# Mutating a nanobody against a bacterial DUF433 domain-containing protein

Target, a bacterial DUF433 domain-containing protein: MNMNPIIKHISVNPNVCFGKPCIHGTRIWVSLILDFLANGTTIQEILEEYPQLSMEDIYAVFAYGAEMSRQRYVELPFEVVA

Starting nanobody, numbered sequentially rather than by an antibody scheme: QVQLVESGGGLVQAGGSLRLSCAASERISSFGLMGWFRQAPGKEREFVAAILRLGGRTDYADSVKGRFTISRDNNKNTISLQMNSLKPEDTAVYYCAAGRVPYGDYSPEEFDHWGQGTQVTVSS

Backbone model:
Amino acid sequence: MNMNPIIKHISVNPNVCFGKPCIHGTRIWVSLILDFLANGTTIQEILEEYPQLSMEDIYAVFAYGAEMSRQRYVELPFEVVA
Amino acid sequence: QVQLVESGGGLVQAGGSLRLSCAASERISSFGLMGWFRQAPGKEREFVAAILRLGGRTDYADSVKGRFTISRDNNKNTISLQMNSLKPEDTAVYYCAAGRVPYGDYSPEEFDHWGQGTQVTVSS
């Protein structure tokens, strides 16, 4: 069961992200964003470095982390890149 | 045109140390991602280490973690790779590379500019 409508901002694609969760429409790994935040980088600094990202993308990263911390399976959209 | 020039390669005995340096023709602060790759004969090019502009984050391949240290010196406009406890398996041509921003996968596609490489040979 999908946990959160924000999940539409996160997807997997073996050809773009090597099967890791990425922010939808980008090659940016969710884990990279989480690592920045965990090491004290602010959301503003991330959005300045990645102008293609929105605040909603950051909220989706947080929501993904919260769901994974509950040890639930999160079904992500499979994105095929031609 | 961005140019990256490696130096510091050479022959060293196993267990020894070597420090590679990479000088850039532009300010290295303009790159969100810089790093080192290596390629041994008959093998694919592999990621070694990266240093990111954002937060000063560093990342390493598992095979070198704890032995290699990447650093950045904005005043000298260089990045460096300190290689300690060298093993024969570390023998390769080492390439400096730079890209605009990281995505997190550290594939060669993240890097727009490459140096010509410097040979590191570790003898037993």

All structures and outcomes here come from prediction, not measurement, and real binding may differ.

## Mutant 1: S107R

Q: With the starting nanobody as the reference, what does S107R in CDR3 do?

A: It is predicted to be tolerated, with little change. Ser107 hydrogen-bonds to target Arg27, whereas Arg107 rests against target Phe18. One contact may simply offset the other, and the reference stays.

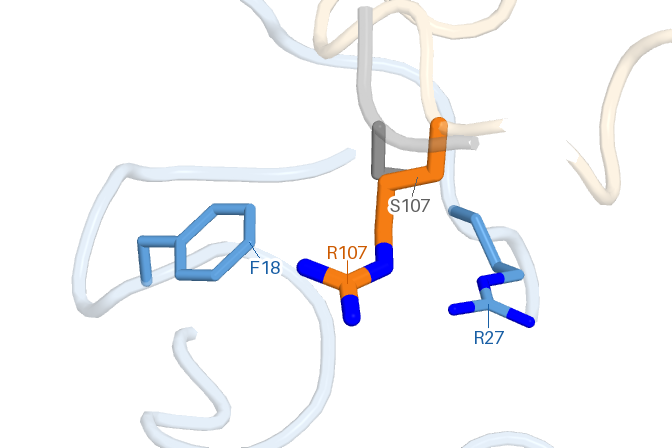
S107R beside target Phe18 and Arg27, with the old side chain gray, the new one orange and target residues blue. In every panel, a dashed line is a polar contact in that particular model; a bond that most other predictions lack is treated as absent in the text.

## Mutant 2: R57S

Q: How does R57S in CDR2 fare?

A: The calculation strongly disfavors it. Arg57 lies against target Asp35 and forms a salt bridge with it, while the mutant has no reliable docking arrangement. Serine is probably too short to reach this surface.

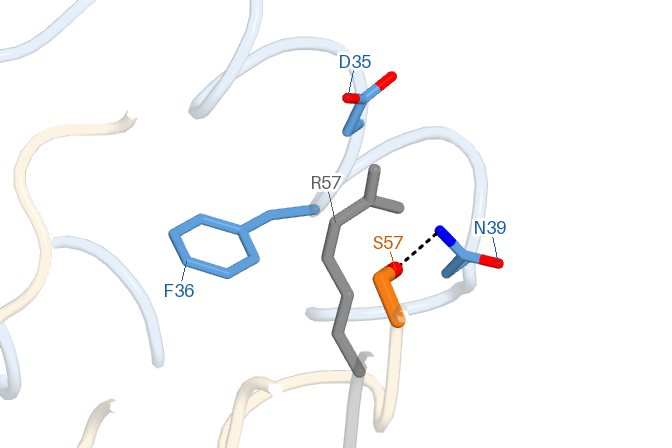
R57S with target Asp35, Phe36 and Asn39.

## Mutant 3: Y103W

Q: What follows from Y103W in CDR3?

A: It is predicted to be damaging. Tyr103 nestles against target Arg27 and Ile28, and its backbone hydrogen-bonds to that of target Trp29. The mutant cannot be placed with confidence, perhaps because the larger ring fits poorly against this loop.

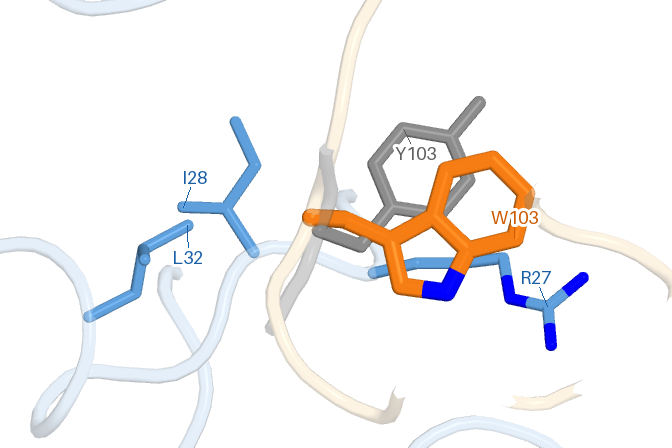
Y103W with target Arg27, Ile28 and Leu32.

## Mutant 4: P102K

Q: What is the effect of P102K in CDR3?

A: It is predicted to be severely damaging. Pro102 touches target Leu32 and makes a backbone hydrogen bond to target Tyr50. With lysine, no dependable complex emerges. A flexible, charged side chain is plausibly a poor partner for this hydrophobic spot.

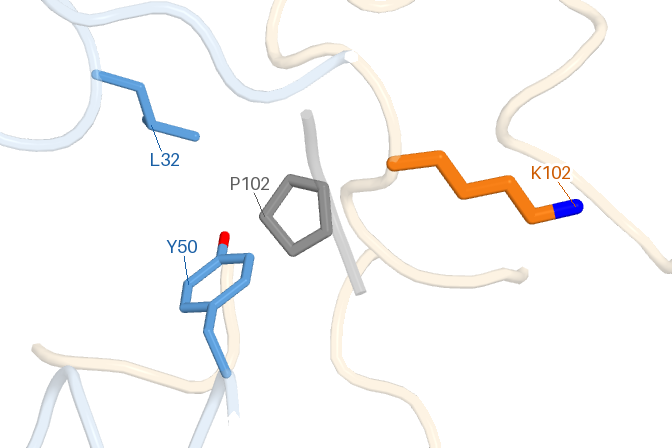
P102K laid onto the reference pose, with target Leu32 and Tyr50.

## Mutant 5: R57G

Q: How does R57G in CDR2 compare with the reference?

A: It is disfavored by the calculation. Glycine has no side chain to replace the salt bridge from Arg57 to target Asp35, and the mutant's placement is uncertain. The contacts do not explain why it suffers less than serine.

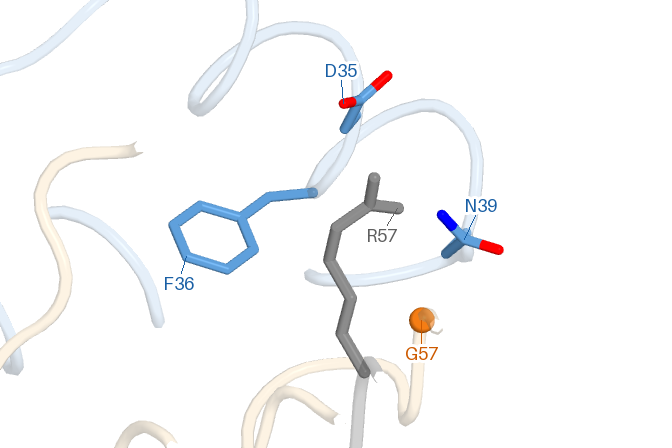
R57G with target Asp35, Phe36 and Asn39.

## Mutant 6: L54K

Q: What happens with L54K in CDR2?

A: The mutation is predicted to be damaging. Leu54 fits among target Phe36, Thr41, Glu45, Ile46 and Glu49, while the lysine mutant finds no convincing position. Despite the two glutamates, this site appears to value hydrophobic packing over a positive charge.

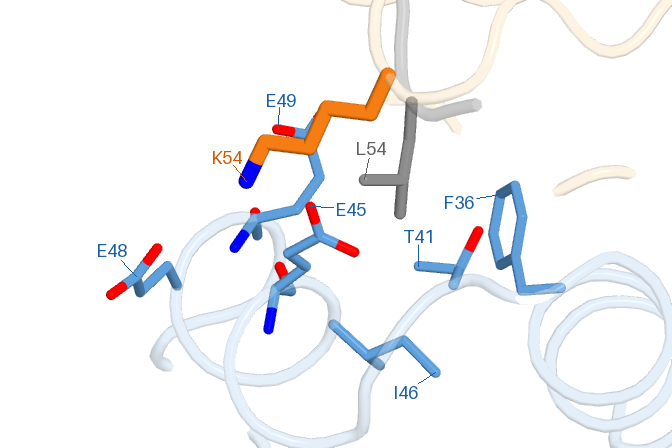
L54K laid onto the reference pose, with target Phe36, Thr41, Glu45, Ile46, Glu48 and Glu49.

## Mutant 7: L33S

Q: What does the calculation make of L33S in CDR1?

A: It strongly disfavors the mutant. Leu33 has no persistent contact with the target, yet with serine the complex is no longer confidently modelled. Contacts cannot explain this, though the leucine may support the nanobody's own binding loops.

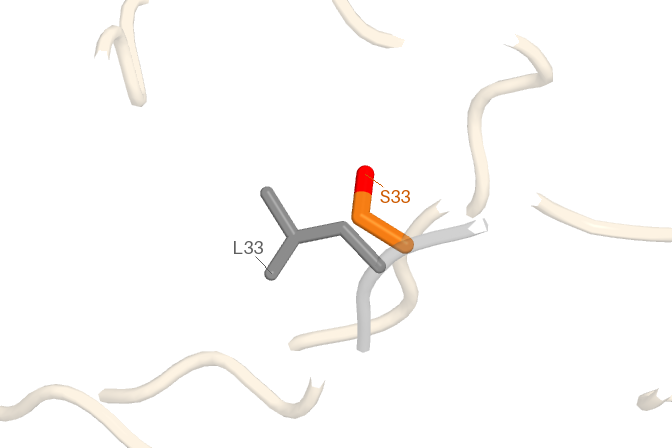
L33S, with no target residue close enough to be drawn.

## Mutant 8: V101R

Q: How does V101R in CDR3 turn out?

A: It is predicted to be tolerated, about level with the reference, which stays. Like Val101, Arg101 leans on target Glu49 and Tyr50, and it adds a hydrogen bond to the Glu49 backbone. The cost of ordering a long side chain may cancel that gain.

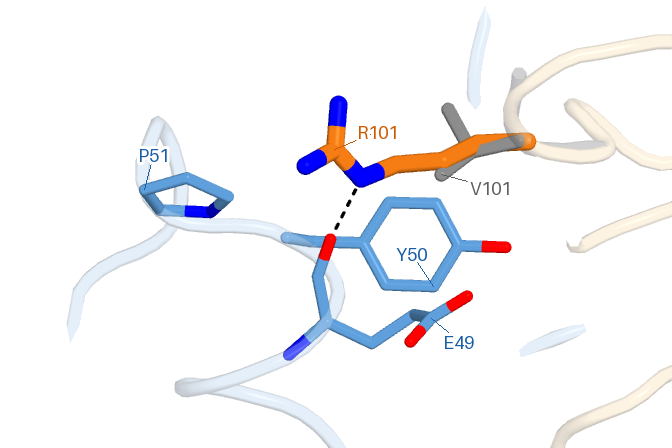
V101R with target Glu49, Tyr50 and Pro51.

## Mutant 9: D105M

Q: What comes of D105M in CDR3?

A: It is favored by the calculation and becomes the reference. Asp105 sits against target Phe18 and Trp29 and forms a salt bridge with target Arg27. Met105 keeps both aromatic contacts but loses the bridge, and the nanobody's Ser107 also loses its hydrogen bond to that arginine. A flexible, nonpolar side chain seems to suit the two rings well enough to outweigh both losses.

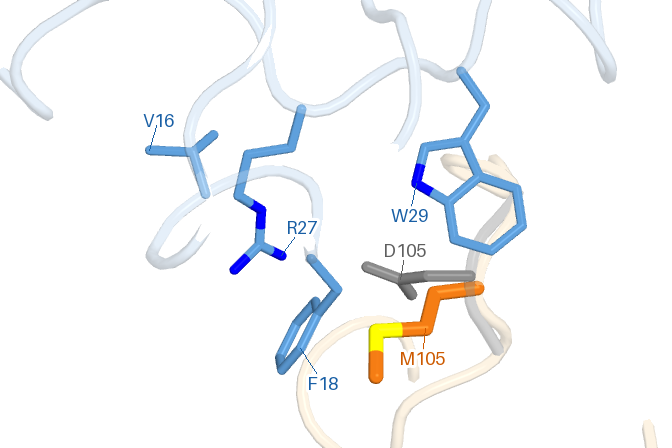
D105M with target Val16, Phe18, Arg27 and Trp29.

## Mutant 10: R57H

Q: With Met105 in place, how does R57H in CDR2 fare?

A: The calculation disfavors it. In this reference, Arg57 touches target Asp35 and Phe36 and pairs with the Asp35 charge. His57 keeps Phe36 and hydrogen-bonds to target Asn39, but leaves Asp35. The small, mostly neutral ring apparently offers too little in exchange.

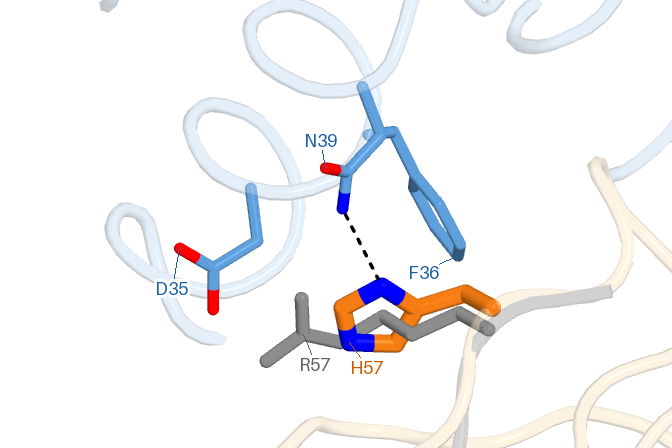
R57H with target Asp35, Phe36 and Asn39.

## Mutant 11: R57K

Q: What does R57K do at the same position?

A: It is predicted to be tolerated, with no real gain, so Arg57 stays. Lys57 reproduces the packing against target Asp35 and Phe36 as well as the salt bridge, as befits another long cation. The nanobody's Asp59 now lies near target Asp35, a like-charge approach with no evident net cost.

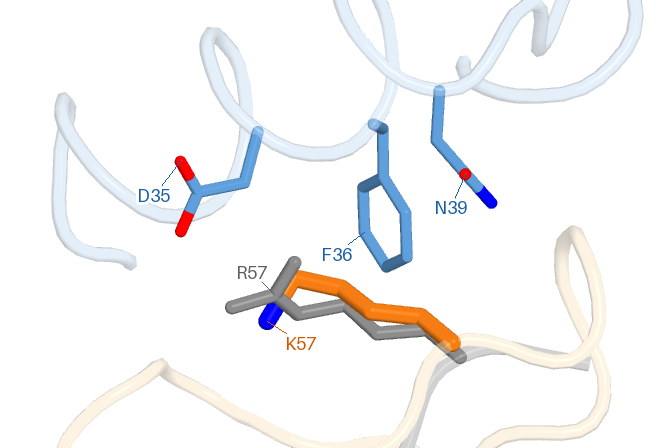
R57K with target Asp35, Phe36 and Asn39.

## Mutant 12: P102Y

Q: What is the result of P102Y in CDR3?

A: It is predicted to be advantageous and joins D105M in the reference. Tyr102 preserves proline's contact with target Leu32 and the backbone hydrogen bond to target Tyr50, and also reaches target Phe36. An aromatic ring probably covers this hydrophobic helix face better, which fits the result with lysine.

Elsewhere, the nanobody's Glu110 gains a salt bridge with target Arg27. Its Leu54 loses contact with target Ile46, and its Arg57 loses both packing and salt bridge with target Asp35.

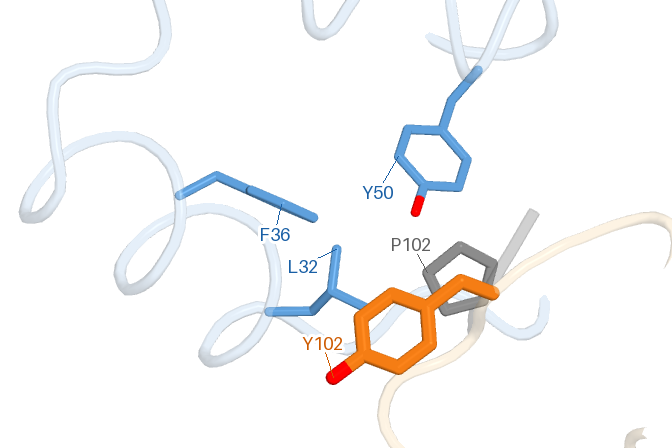
P102Y with target Leu32, Phe36 and Tyr50.

## Mutant 13: M105G

Q: How does M105G in CDR3 compare with this reference?

A: It is strongly disfavored by the calculation. Met105 lies against target Phe18 and Trp29, whereas Gly105 makes no lasting contact. Aspartate and methionine both touch these rings, so covering them seems important. Glycine may also loosen the loop.

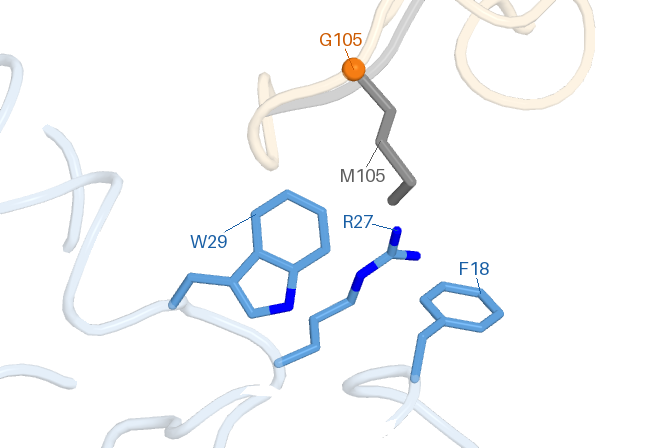
M105G with target Phe18, Arg27 and Trp29.

## Mutant 14: Y103W

Q: What does Y103W do alongside Tyr102 and Met105?

A: Here it is predicted to be severely damaging. Tyr103 rests on target Arg27 and Ile28, but the mutant docks differently, with Trp103 against target Ala38 and Asn39. This again suggests that the original site does not readily accommodate the larger ring.

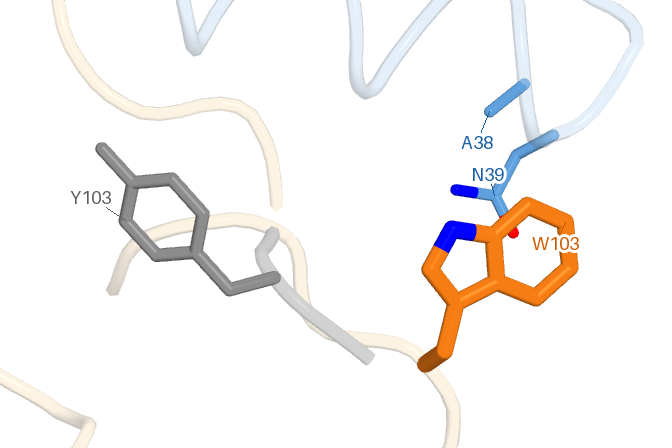
Y103W with target Ala38 and Asn39, the reference laid onto the mutant's pose.

## Mutant 15: Y103N

Q: What about Y103N?

A: The calculation strongly disfavors it, and gives no trustworthy arrangement of the two proteins. Small, polar asparagine presumably cannot replace the broad surface that Tyr103 presents to target Arg27 and Ile28.

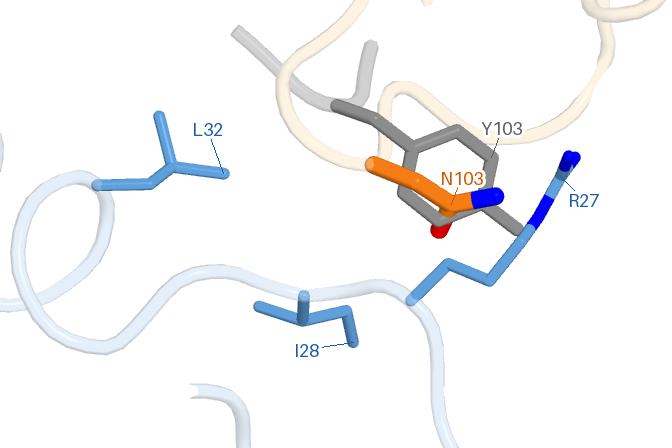
Y103N with target Arg27, Ile28 and Leu32.

## Mutant 16: Y103D

Q: Where does Y103D leave the design?

A: It is predicted to be highly damaging. Asp103 still touches target Arg27 and adds a salt bridge with it, but loses target Ile28. The nanobody's Tyr102 also slips off target Phe36, although its Leu54 regains target Ile46 and its Arg57 again bridges to target Asp35. Taken with tryptophan and asparagine, this suggests that tyrosine's size and shape matter more than charge pairing.

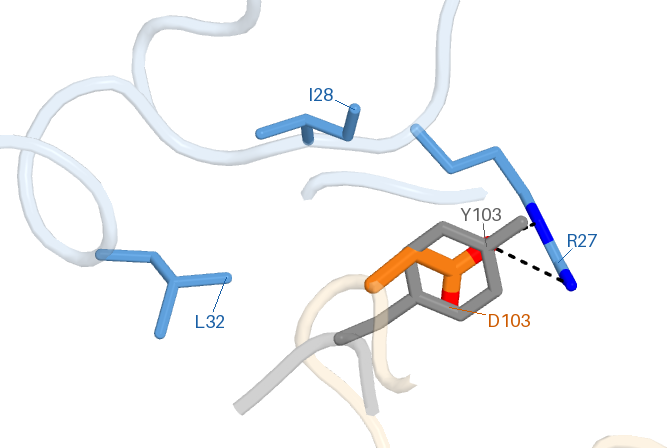
Y103D with target Arg27, Ile28 and Leu32.

## Mutant 17: R57Y

Q: How does R57Y in CDR2 fare against the reference carrying Tyr102 and Met105?

A: It is favored by the calculation and is carried forward. By now Arg57 touches only target Phe36, so there is no salt bridge to give up. Tyr57 lies against target Phe36 and Asn39, and hydrogen-bonds to the Asn39 backbone and to target Thr41. Its ring and hydroxyl probably provide reach and packing that serine, glycine and histidine lack, although those mutations are made on earlier references.

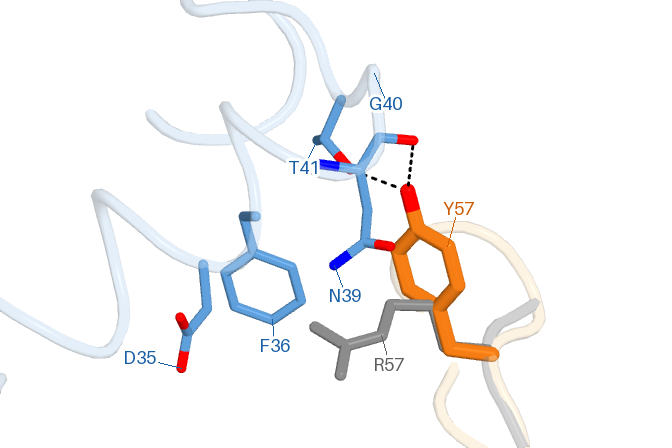
R57Y with target Asp35, Phe36, Asn39, Gly40 and Thr41.

## Mutant 18: R53D

Q: What is the effect of R53D in CDR2?

A: It is predicted to be severely damaging. Arg53 forms a salt bridge with target Glu49, and the mutant cannot be docked with any certainty. Reversing the charge likely turns attraction into repulsion.

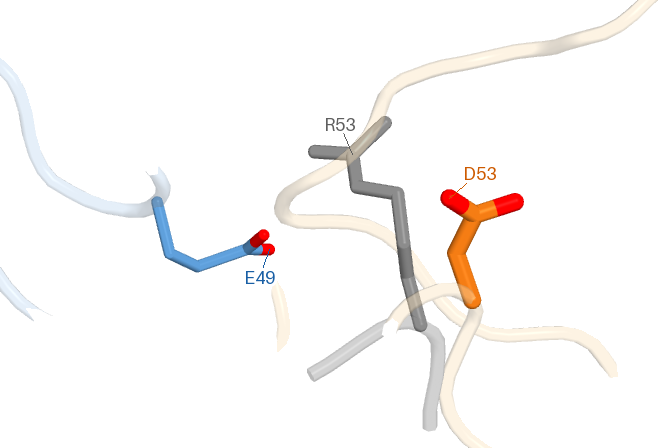
R53D laid onto the reference pose, with target Glu49.

## The final design

The best design carries D105M, P102Y and R57Y. The calculation strongly favors it over the start, though its interface is modelled with only moderate confidence.

Final nanobody: QVQLVESGGGLVQAGGSLRLSCAASERISSFGLMGWFRQAPGKEREFVAAILRLGGYTDYADSVKGRFTISRDNNKNTISLQMNSLKPEDTAVYYCAAGRVYYGMYSPEEFDHWGQGTQVTVSS

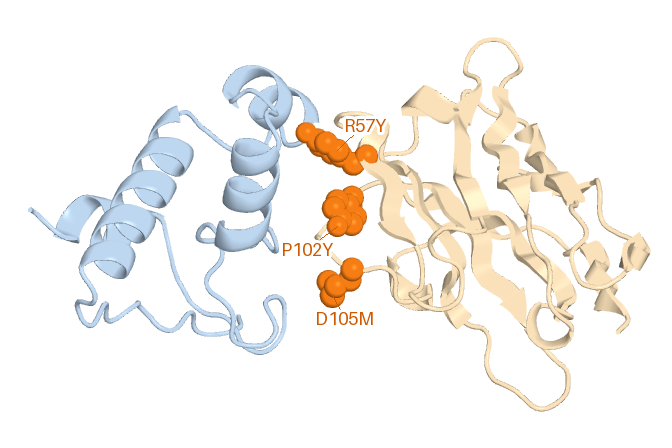
The whole final complex, with the target pale blue, the nanobody pale orange and side chains that differ from the start as orange spheres.

## What this target wants from a binder

The predictions favor hydrophobic and aromatic coverage of two patches. On the target's helical face, Phe36 gathers the nanobody's Leu52, Leu54, Tyr57 and Tyr102. They favor leucine over lysine at 54, an aromatic ring at 102 that also covers target Leu32, and tyrosine at 57 to hydrogen-bond with target Asn39 and Thr41. On the target's loops, they favor tyrosine at 103 against Arg27 and Ile28, and a nonpolar side chain such as methionine at 105 against Phe18 and Trp29.

Charge appears to help selectively. The predictions favor keeping the nanobody's Arg53 opposite target Glu49, and its Glu110 pairs with target Arg27, but salt bridges from positions 57 and 105 can be given up. Positions 101 and 107 accept arginine without benefit.

The predictions disfavor lysine at 54 or 102, small side chains at 57, glycine at 105, an acid at 53 and every replacement tried for Tyr103. They also favor retaining the nanobody's Leu33, even though it has no steady contact with the target.